The target is a bacterial HicB-like antitoxin of toxin-antitoxin system domain-containing protein.

Target sequence: MRQVIIYPGEDGYWIAQCPSLPPCISQGKTKKEAIANIKEAIELYLEVLQEEDREIPEDQIETVTVNI

Starting nanobody, numbered sequentially along the chain: EVQLVESGGGVVQPGGSLRLSCAASGFTLRDGRSYWYRQAAGIERELIASIKYKGRTDYVDSVKGRFTISRDNSENTMYLQMNSLRAEDTGLYYCAKKQTDIDLDEGRIIVGSAVWGQGTLVTVSS

Computed backbone of the complex, before any changes:
């Protein structure tokens, strides 16, 4: 299970990122599409890490709200 | 220009075989997951097979043991070998790949919108 952040990008696209797996980024014309695509990016990156016998980072992301 | 073109469809009797091809241009099939889908009349597209970055394959149960997905990276082409065909395999077969920007040395994996082929028709009838 991995935390993902999603936000609007340029030209009406949505961006998703996985902070615990920084290489993984996705785009989509809808939030649903961006979520599906970040899942594929994560799966691809995990496949690469496993094939190279590299350690898979834990998801230690926490979110906080700060007053400005 | 990015493009996927399917070929190899046709009419075949039950129990027969066909080999579908999916040629890619404007991008590299090796970089990410590639998919075969099919669509029978009046039914939404069904994912039937996929091949991953390192060549591992997945299939839905209805085609396991009968269909084989493969990829030839030197030809930038993906294949679907279909054996023991049945009437329920009749449909329009599509290949698909999501647009990707993958540079593992730079630590970059970006996944975007899908590219679809036009489809190739497979008809299984006596």
């Amino acid at each position: 299970m991995r935390q993902v952040i999603i936000y609007p990008g340029e030209d009406g696209y949505w961006i998703a990122q996985c902070p615990s797996l920084p290489p993984c980024i996705s785009q989509g014309k809808t939030k649903k599409e961006a979520i599906a695509n970040i899942k594929e990016a994560i799966e691809l990156y995990l496949e690469v890490l496993q094939e190279e016998d590299r350690e898979i980072p834990e998801d230690q992301i926490e979110t906080v709200t700060v007053n400005i | 220009e990015v493009q996927l073109v399917e070929s190899g469809g046709g009419v075949v009797q039950p129990g027969g075989s066909l080999r579908l091809s999916c040629a890619a241009s404007g991008f590299t099939l090796r970089d990410g997951r590639s998919y075969w889908y099919r669509q029978a009349a009046g039914i939404e597209r069904e994912l039937i097979a996929s091949i991953k970055y390192k060549g591992r394959t997945d299939y839905v149960d209805s085609v396991k043991g009968r269909f084989t997905i493969s990829r030839d990276n030197s030809e930038n082409t993906m294949y679907l070998q279909m054996n023991s065909l049945r009437a329920e395999d009749t449909g329009l077969y599509y290949c698909a790949k999501k647009q990707t920007d993958i540079d593992l040395d730079e630590g970059r994996i970006i996944v975007g919108s899908a590219v679809w082929g036009q489809g190739t028709l497979v008809t299984v009838s006596s």

Every structure and effect on binding described here is a computed prediction, not a measurement.

The first step, Ile109Val in the nanobody's CDR3, is predicted to leave the stability of the complex about the same. The swap removes one methyl group and keeps a branched, hydrophobic side chain. Neither version is placed reliably on the target, so there are no contacts to compare, and the starting design stays.

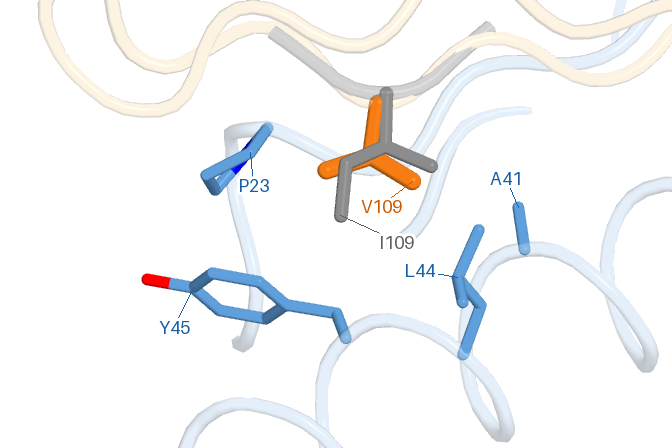
Ile109Val is shown with the old side chain in gray, the new one in orange, and target Pro23, Ala41, Leu44 and Tyr45 in blue. Each close-up shows one of several predicted models, with close polar atoms joined by dashes; only those that persist from model to model count as bonds in the text.

Gly107Ala, also in CDR3, makes no real difference to predicted stability. Alanine adds a methyl group and restricts the backbone somewhat, but the nanobody still has no clear position on the target, and the swap is dropped.

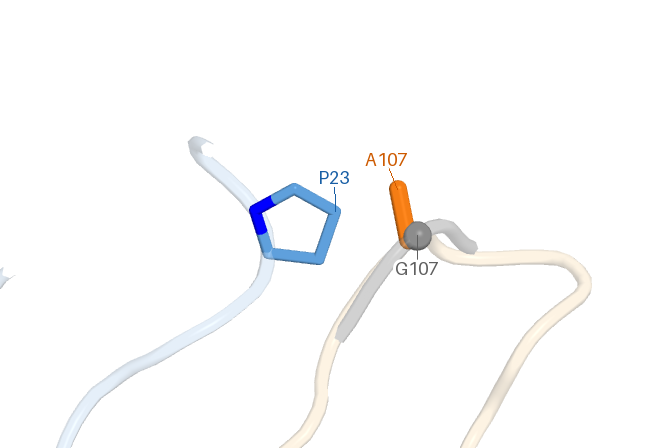
Gly107Ala is shown beside target Pro23.

Arg56His + Val111Asn is predicted to destabilize the complex. The pair removes a positive charge from CDR2 and makes a hydrophobic CDR3 residue polar. With two changes at once and no trustworthy interface before or after, the loss cannot be assigned to either.

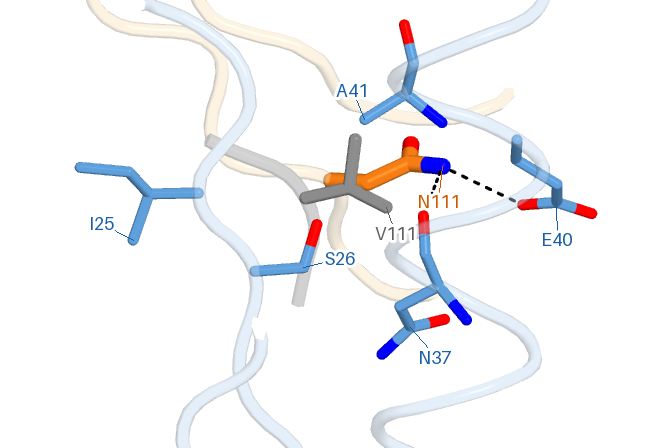
Val111Asn is shown with target Ile25, Ser26, Asn37, Glu40 and Ala41.

With Ile109Thr, the predicted complex is less stable than with the starting design. Threonine has nearly the shape of the tolerated valine but carries a hydroxyl. That suggests polarity is unwelcome here, although there are no reliable contacts to confirm it.

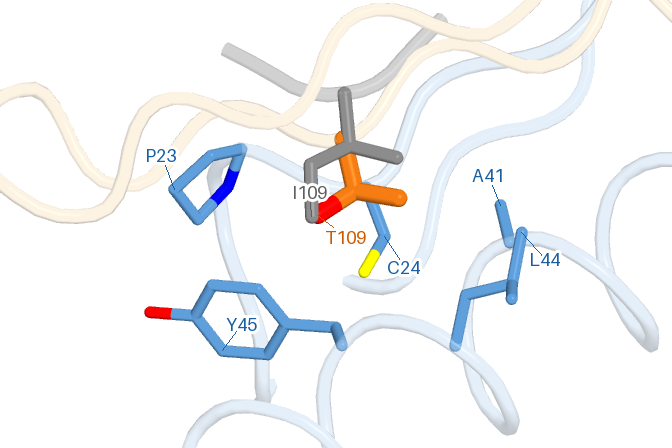
Ile109Thr appears among target Pro23, Cys24, Ala41, Leu44 and Tyr45.

Gly107Trp leaves predicted stability essentially unchanged and is not kept. Even the largest side chain does not settle the nanobody into a definite placement, so this step says little about what the position would prefer in a formed interface.

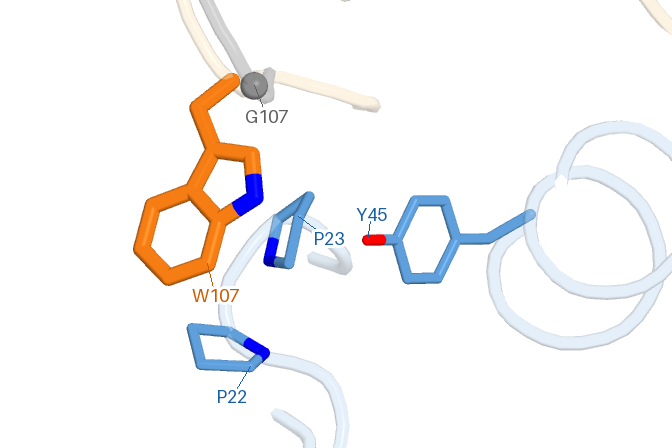
Gly107Trp is drawn with target Pro22, Pro23 and Tyr45.

Arg108Val + Ile110Leu, both in CDR3, is predicted to stabilize the complex, and the nanobody now takes a well-defined position. Its Leu110 lies against Ile25, Ser26 and Gln27 on a target strand, while Val108 only grazes target Pro23. Leucine may fit that strand better than isoleucine, or losing the long, charged arginine may help, but neither swap is tested alone. Both are carried forward in the best design so far.

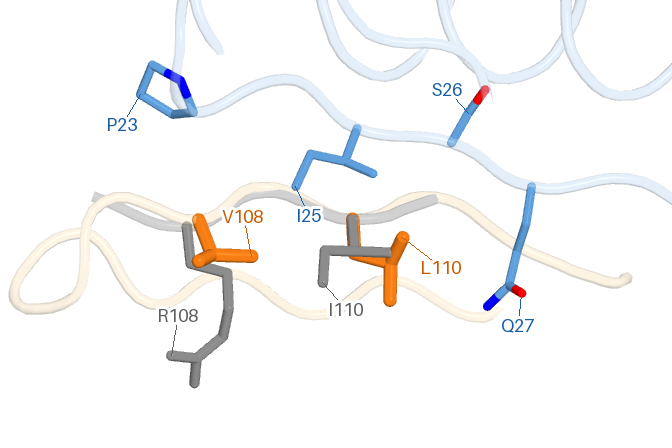
Arg108Val + Ile110Leu is shown with target Pro23, Ile25, Ser26 and Gln27.

In CDR1, Arg30Trp + Arg33Lys has little net effect on predicted stability. Arg30's salt bridge to target Glu51 disappears, and tryptophan finds no lasting partner. Lys33 preserves the salt bridge to target Glu43 and rests against Glu40, where Arg33 had a backbone hydrogen bond. The nanobody's Lys54 also comes up against Glu51, which may offset the losses. The pair is not kept.

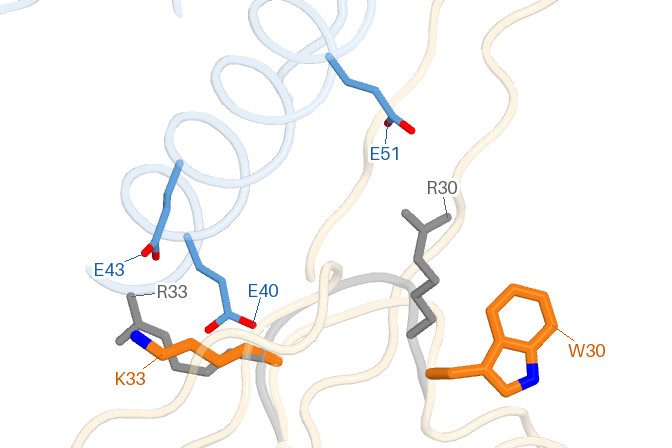
Arg30Trp + Arg33Lys appears with target Glu40, Glu43 and Glu51.

Gly107Glu gives a more stable predicted complex and joins the best design so far. Glycine brushes target Pro22 and Pro23, and glutamate only brushes Pro23 and Tyr45, so the local contacts do not explain the gain. Over in CDR2, Lys54 picks up a backbone hydrogen bond to target Glu47 and a hydrogen bond to Gln50. The benefit may therefore come from a small shift in how the nanobody sits.

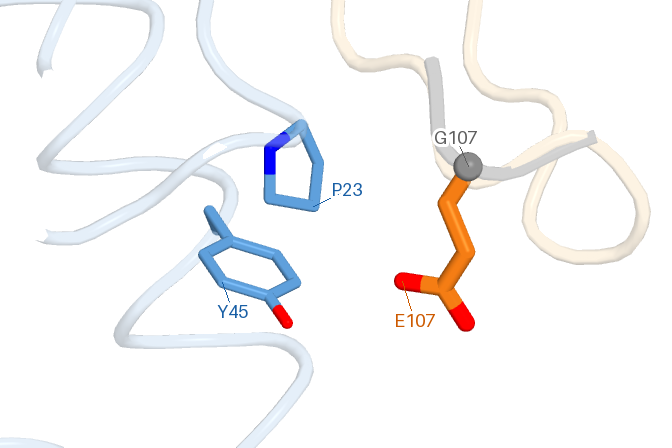
Gly107Glu is shown next to target Pro23 and Tyr45.

Val111Phe is predicted to destabilize the complex severely. Val111 does two jobs: its backbone hydrogen-bonds to the backbone of target Ile25 and Gln27, as neighboring strands do in a sheet, and it nestles against Asn37, Glu40 and Ala41 on the target helix. With phenylalanine, the nanobody loses its defined placement. The ring is probably too large to fit beside the helix while the strands stay paired.

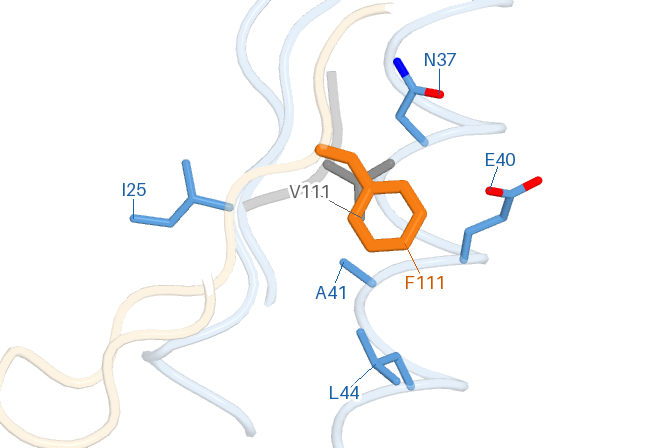
Val111Phe is drawn among target Ile25, Asn37, Glu40, Ala41 and Leu44.

A large predicted destabilization follows from Ile109Phe. Ile109 pairs its backbone with target Pro23 and Ile25 and tucks its side chain among Pro23, Ala41, Leu44 and Tyr45. Phenylalanine keeps the pairing but gives up Ala41 and reaches Cys24 and Val48.

Elsewhere, the nanobody's Arg30, Tyr35 and Lys52 lose contacts with target Glu51, Glu40 and Glu43, respectively. New contacts from Arg33 to target Glu40 and from Ser113 to target Glu33 apparently do not compensate. The larger ring seems to change how the other loops meet the helix, so extra hydrophobic bulk need not mean a better fit.

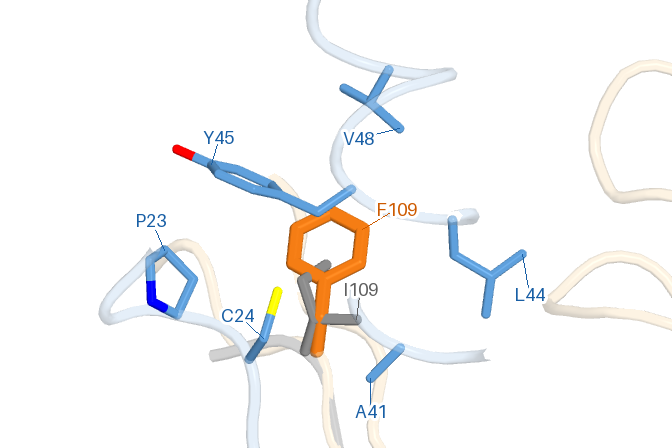
Ile109Phe is shown with target Pro23, Cys24, Ala41, Leu44, Tyr45 and Val48.

Glu107Pro sharply lowers the predicted stability of the complex. Glutamate has only glancing contact with target Pro23 and Tyr45, yet with proline no reliable interface remains. The likely cause is in the backbone, where proline's ring may keep CDR3 from taking the shape that leads into the paired strand.

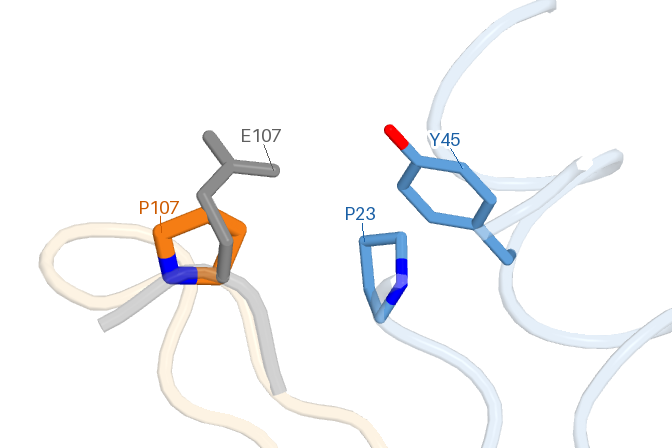
Glu107Pro appears beside target Pro23 and Tyr45.

For Gly112Val, the prediction is a much less stable complex. Gly112 follows the paired stretch of CDR3 and makes a backbone hydrogen bond to target Asn37, whereas the valine variant has no dependable placement. A branched side chain probably crowds this spot or disfavors a backbone shape that glycine adopts easily.

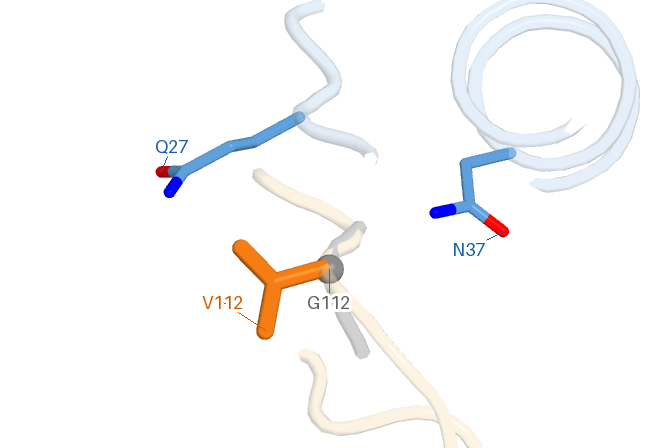
Gly112Val is shown with target Gln27 and Asn37.

The Arg30Tyr swap is predicted to destabilize the complex. Tyrosine cannot replace the salt bridge to target Glu51 and makes no consistent contact of its own. The nanobody's Lys54 takes over that bridge, but Tyr35 loses its packing against target Glu40, and Lys52 loses both its packing and its salt bridge with Glu47. Since the earlier pair containing Arg30Trp was neutral, these wider changes may matter as much as the arginine's own bridge.

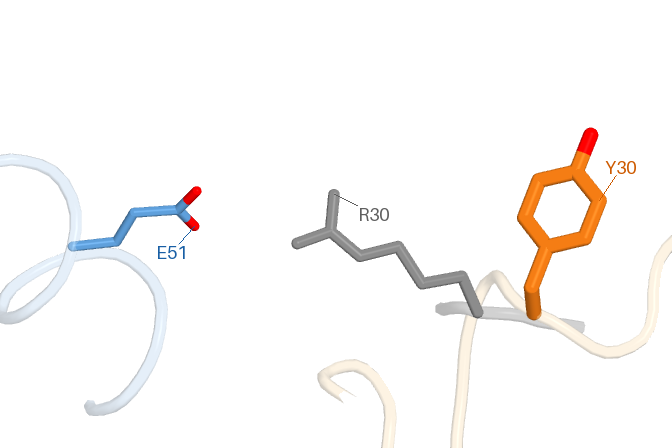
Arg30Tyr is drawn with target Glu51.

Arg33Gly lowers predicted stability as well. It removes a salt bridge to target Glu43, leaving glycine with a backbone hydrogen bond to Glu40. Although Lys54 gains contact with target Glu51, Arg30 loses its bridge there, and Tyr35 and Lys52 stop packing against target Glu40 and Glu43. Together with the tolerated lysine, this suggests that a long, positive side chain at position 33 suits the acidic helix.

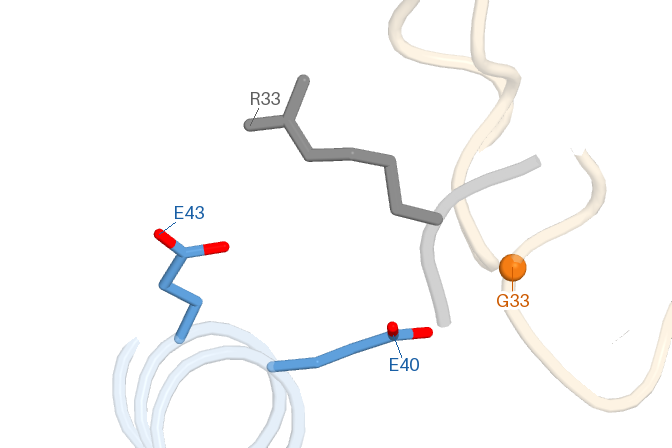
Arg33Gly is shown with target Glu40 and Glu43.

Ile102Leu in CDR3 is predicted to stabilize the complex and becomes part of the best design so far. The side chain keeps its size but branches farther from the backbone, and its contact moves from target Leu44 to Val48, one helical turn along. Leucine's shape may suit this hydrophobic patch better, as the gain comes despite the loss of Lys54's hydrogen bond to target Gln50.

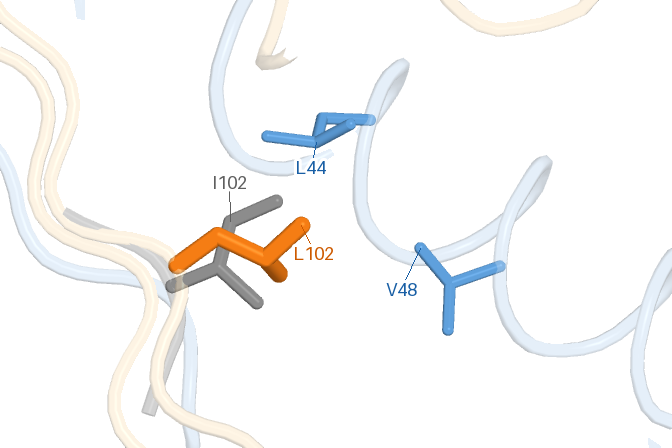
Ile102Leu appears with target Leu44 and Val48.

Gly32Trp + Gly112His strongly destabilizes the predicted complex. Beforehand, Gly32 in CDR1 lightly touches target Leu44 and Gly112 makes its backbone hydrogen bond to Asn37. Afterward, the nanobody cannot be placed with any certainty. The valine result suggests that a side chain at position 112 could be enough to cause this, but the tryptophan's share is unknown.

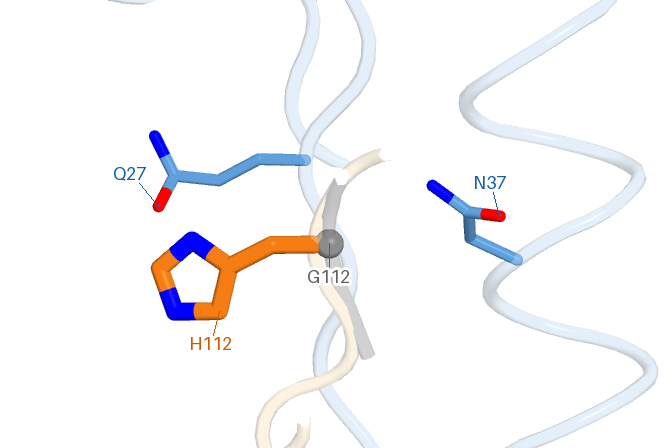
Gly112His is drawn beside target Gln27 and Asn37.

With Ile109Glu, predicted stability falls steeply. The defined interface is lost, including isoleucine's backbone pairing and its packing among target Pro23, Ala41, Leu44 and Tyr45. Burying a carboxylate in that largely nonpolar pocket would be costly, which agrees with the poor result for threonine.

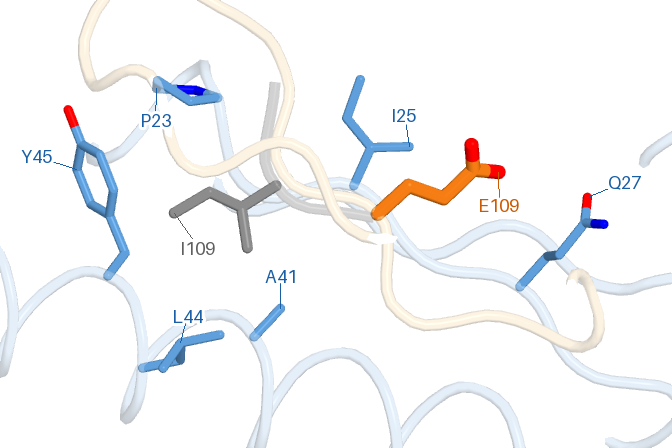
Ile109Glu is shown among target Pro23, Ile25, Gln27, Ala41, Leu44 and Tyr45.

Tyr53His in CDR2 is predicted to destabilize the complex. Tyrosine lies across target Leu44, Glu47, Val48 and Glu51 and hydrogen-bonds to Glu51, while histidine retains only Leu44. The nanobody also loses Arg30's salt bridge to Glu51, Lys54's backbone hydrogen bond to Glu47 and Leu102's contact with Val48. The smaller ring probably cannot span this stretch of helix or support the contacts around it, and tyrosine stays.

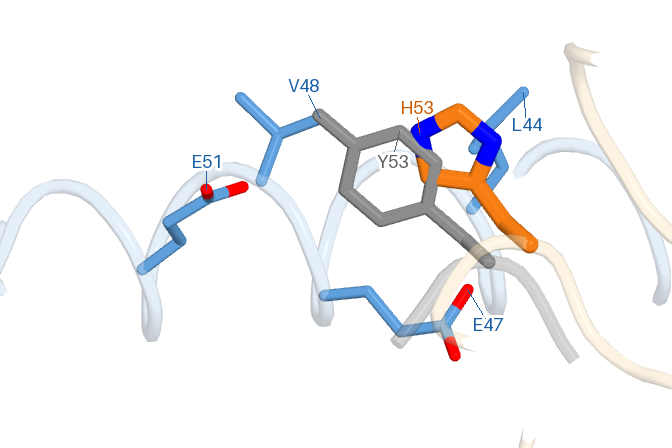
Tyr53His appears with target Leu44, Glu47, Val48 and Glu51.

The best design overall carries Ile102Leu + Gly107Glu + Arg108Val + Ile110Leu. It is predicted to form a far more stable complex than the starting design, with a confidently modelled interface.

Its sequence is: EVQLVESGGGVVQPGGSLRLSCAASGFTLRDGRSYWYRQAAGIERELIASIKYKGRTDYVDSVKGRFTISRDNSENTMYLQMNSLRAEDTGLYYCAKKQTDLDLDEEVILVGSAVWGQGTLVTVSS

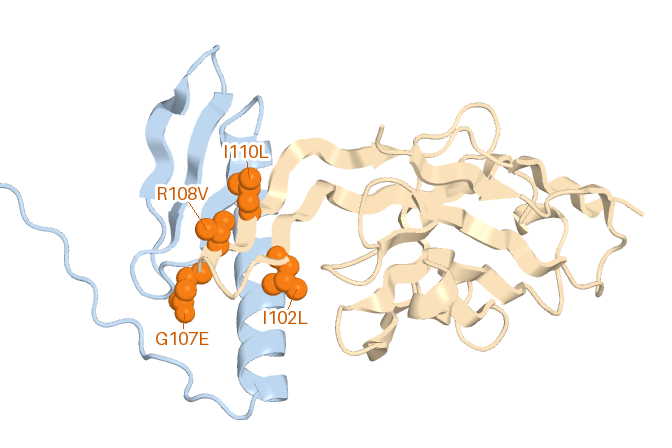
The whole final complex is shown with the target in pale blue, the nanobody in pale orange, and the side chains that differ from the start as orange spheres.

Against this target, the predictions favor a CDR3 that pairs its backbone with the target's Pro23 to Gln27 stretch while packing against the neighboring helix. Nanobody positions 109 to 112 form the core, with a medium-sized aliphatic residue such as isoleucine at 109, a compact valine at 111 and glycine at 112. Leucine at 110 is favored in combination with valine at 108. Glutamate at 107 helps for reasons that remain unclear, and leucines at 102 and 104 cover target Val48.

Along the acidic helix, the predictions favor positive charges and tyrosines. The nanobody's Arg30 pairs with target Glu51, Arg33 and Lys52 with Glu43, and Lys98 with Glu40, while Lys54 rests against Glu47. Tyr35 hydrogen-bonds to target Glu40, and Tyr53 covers Leu44 and Val48 while reaching Glu51.

The swaps to avoid, by these predictions, are aromatic bulk at nanobody positions 109 and 111, polar or charged residues at 109, proline at 107 and bulky replacements for Gly112. Tyrosine at 30, glycine at 33 and histidine at 53 are also disfavored, and each costs contacts beyond its own.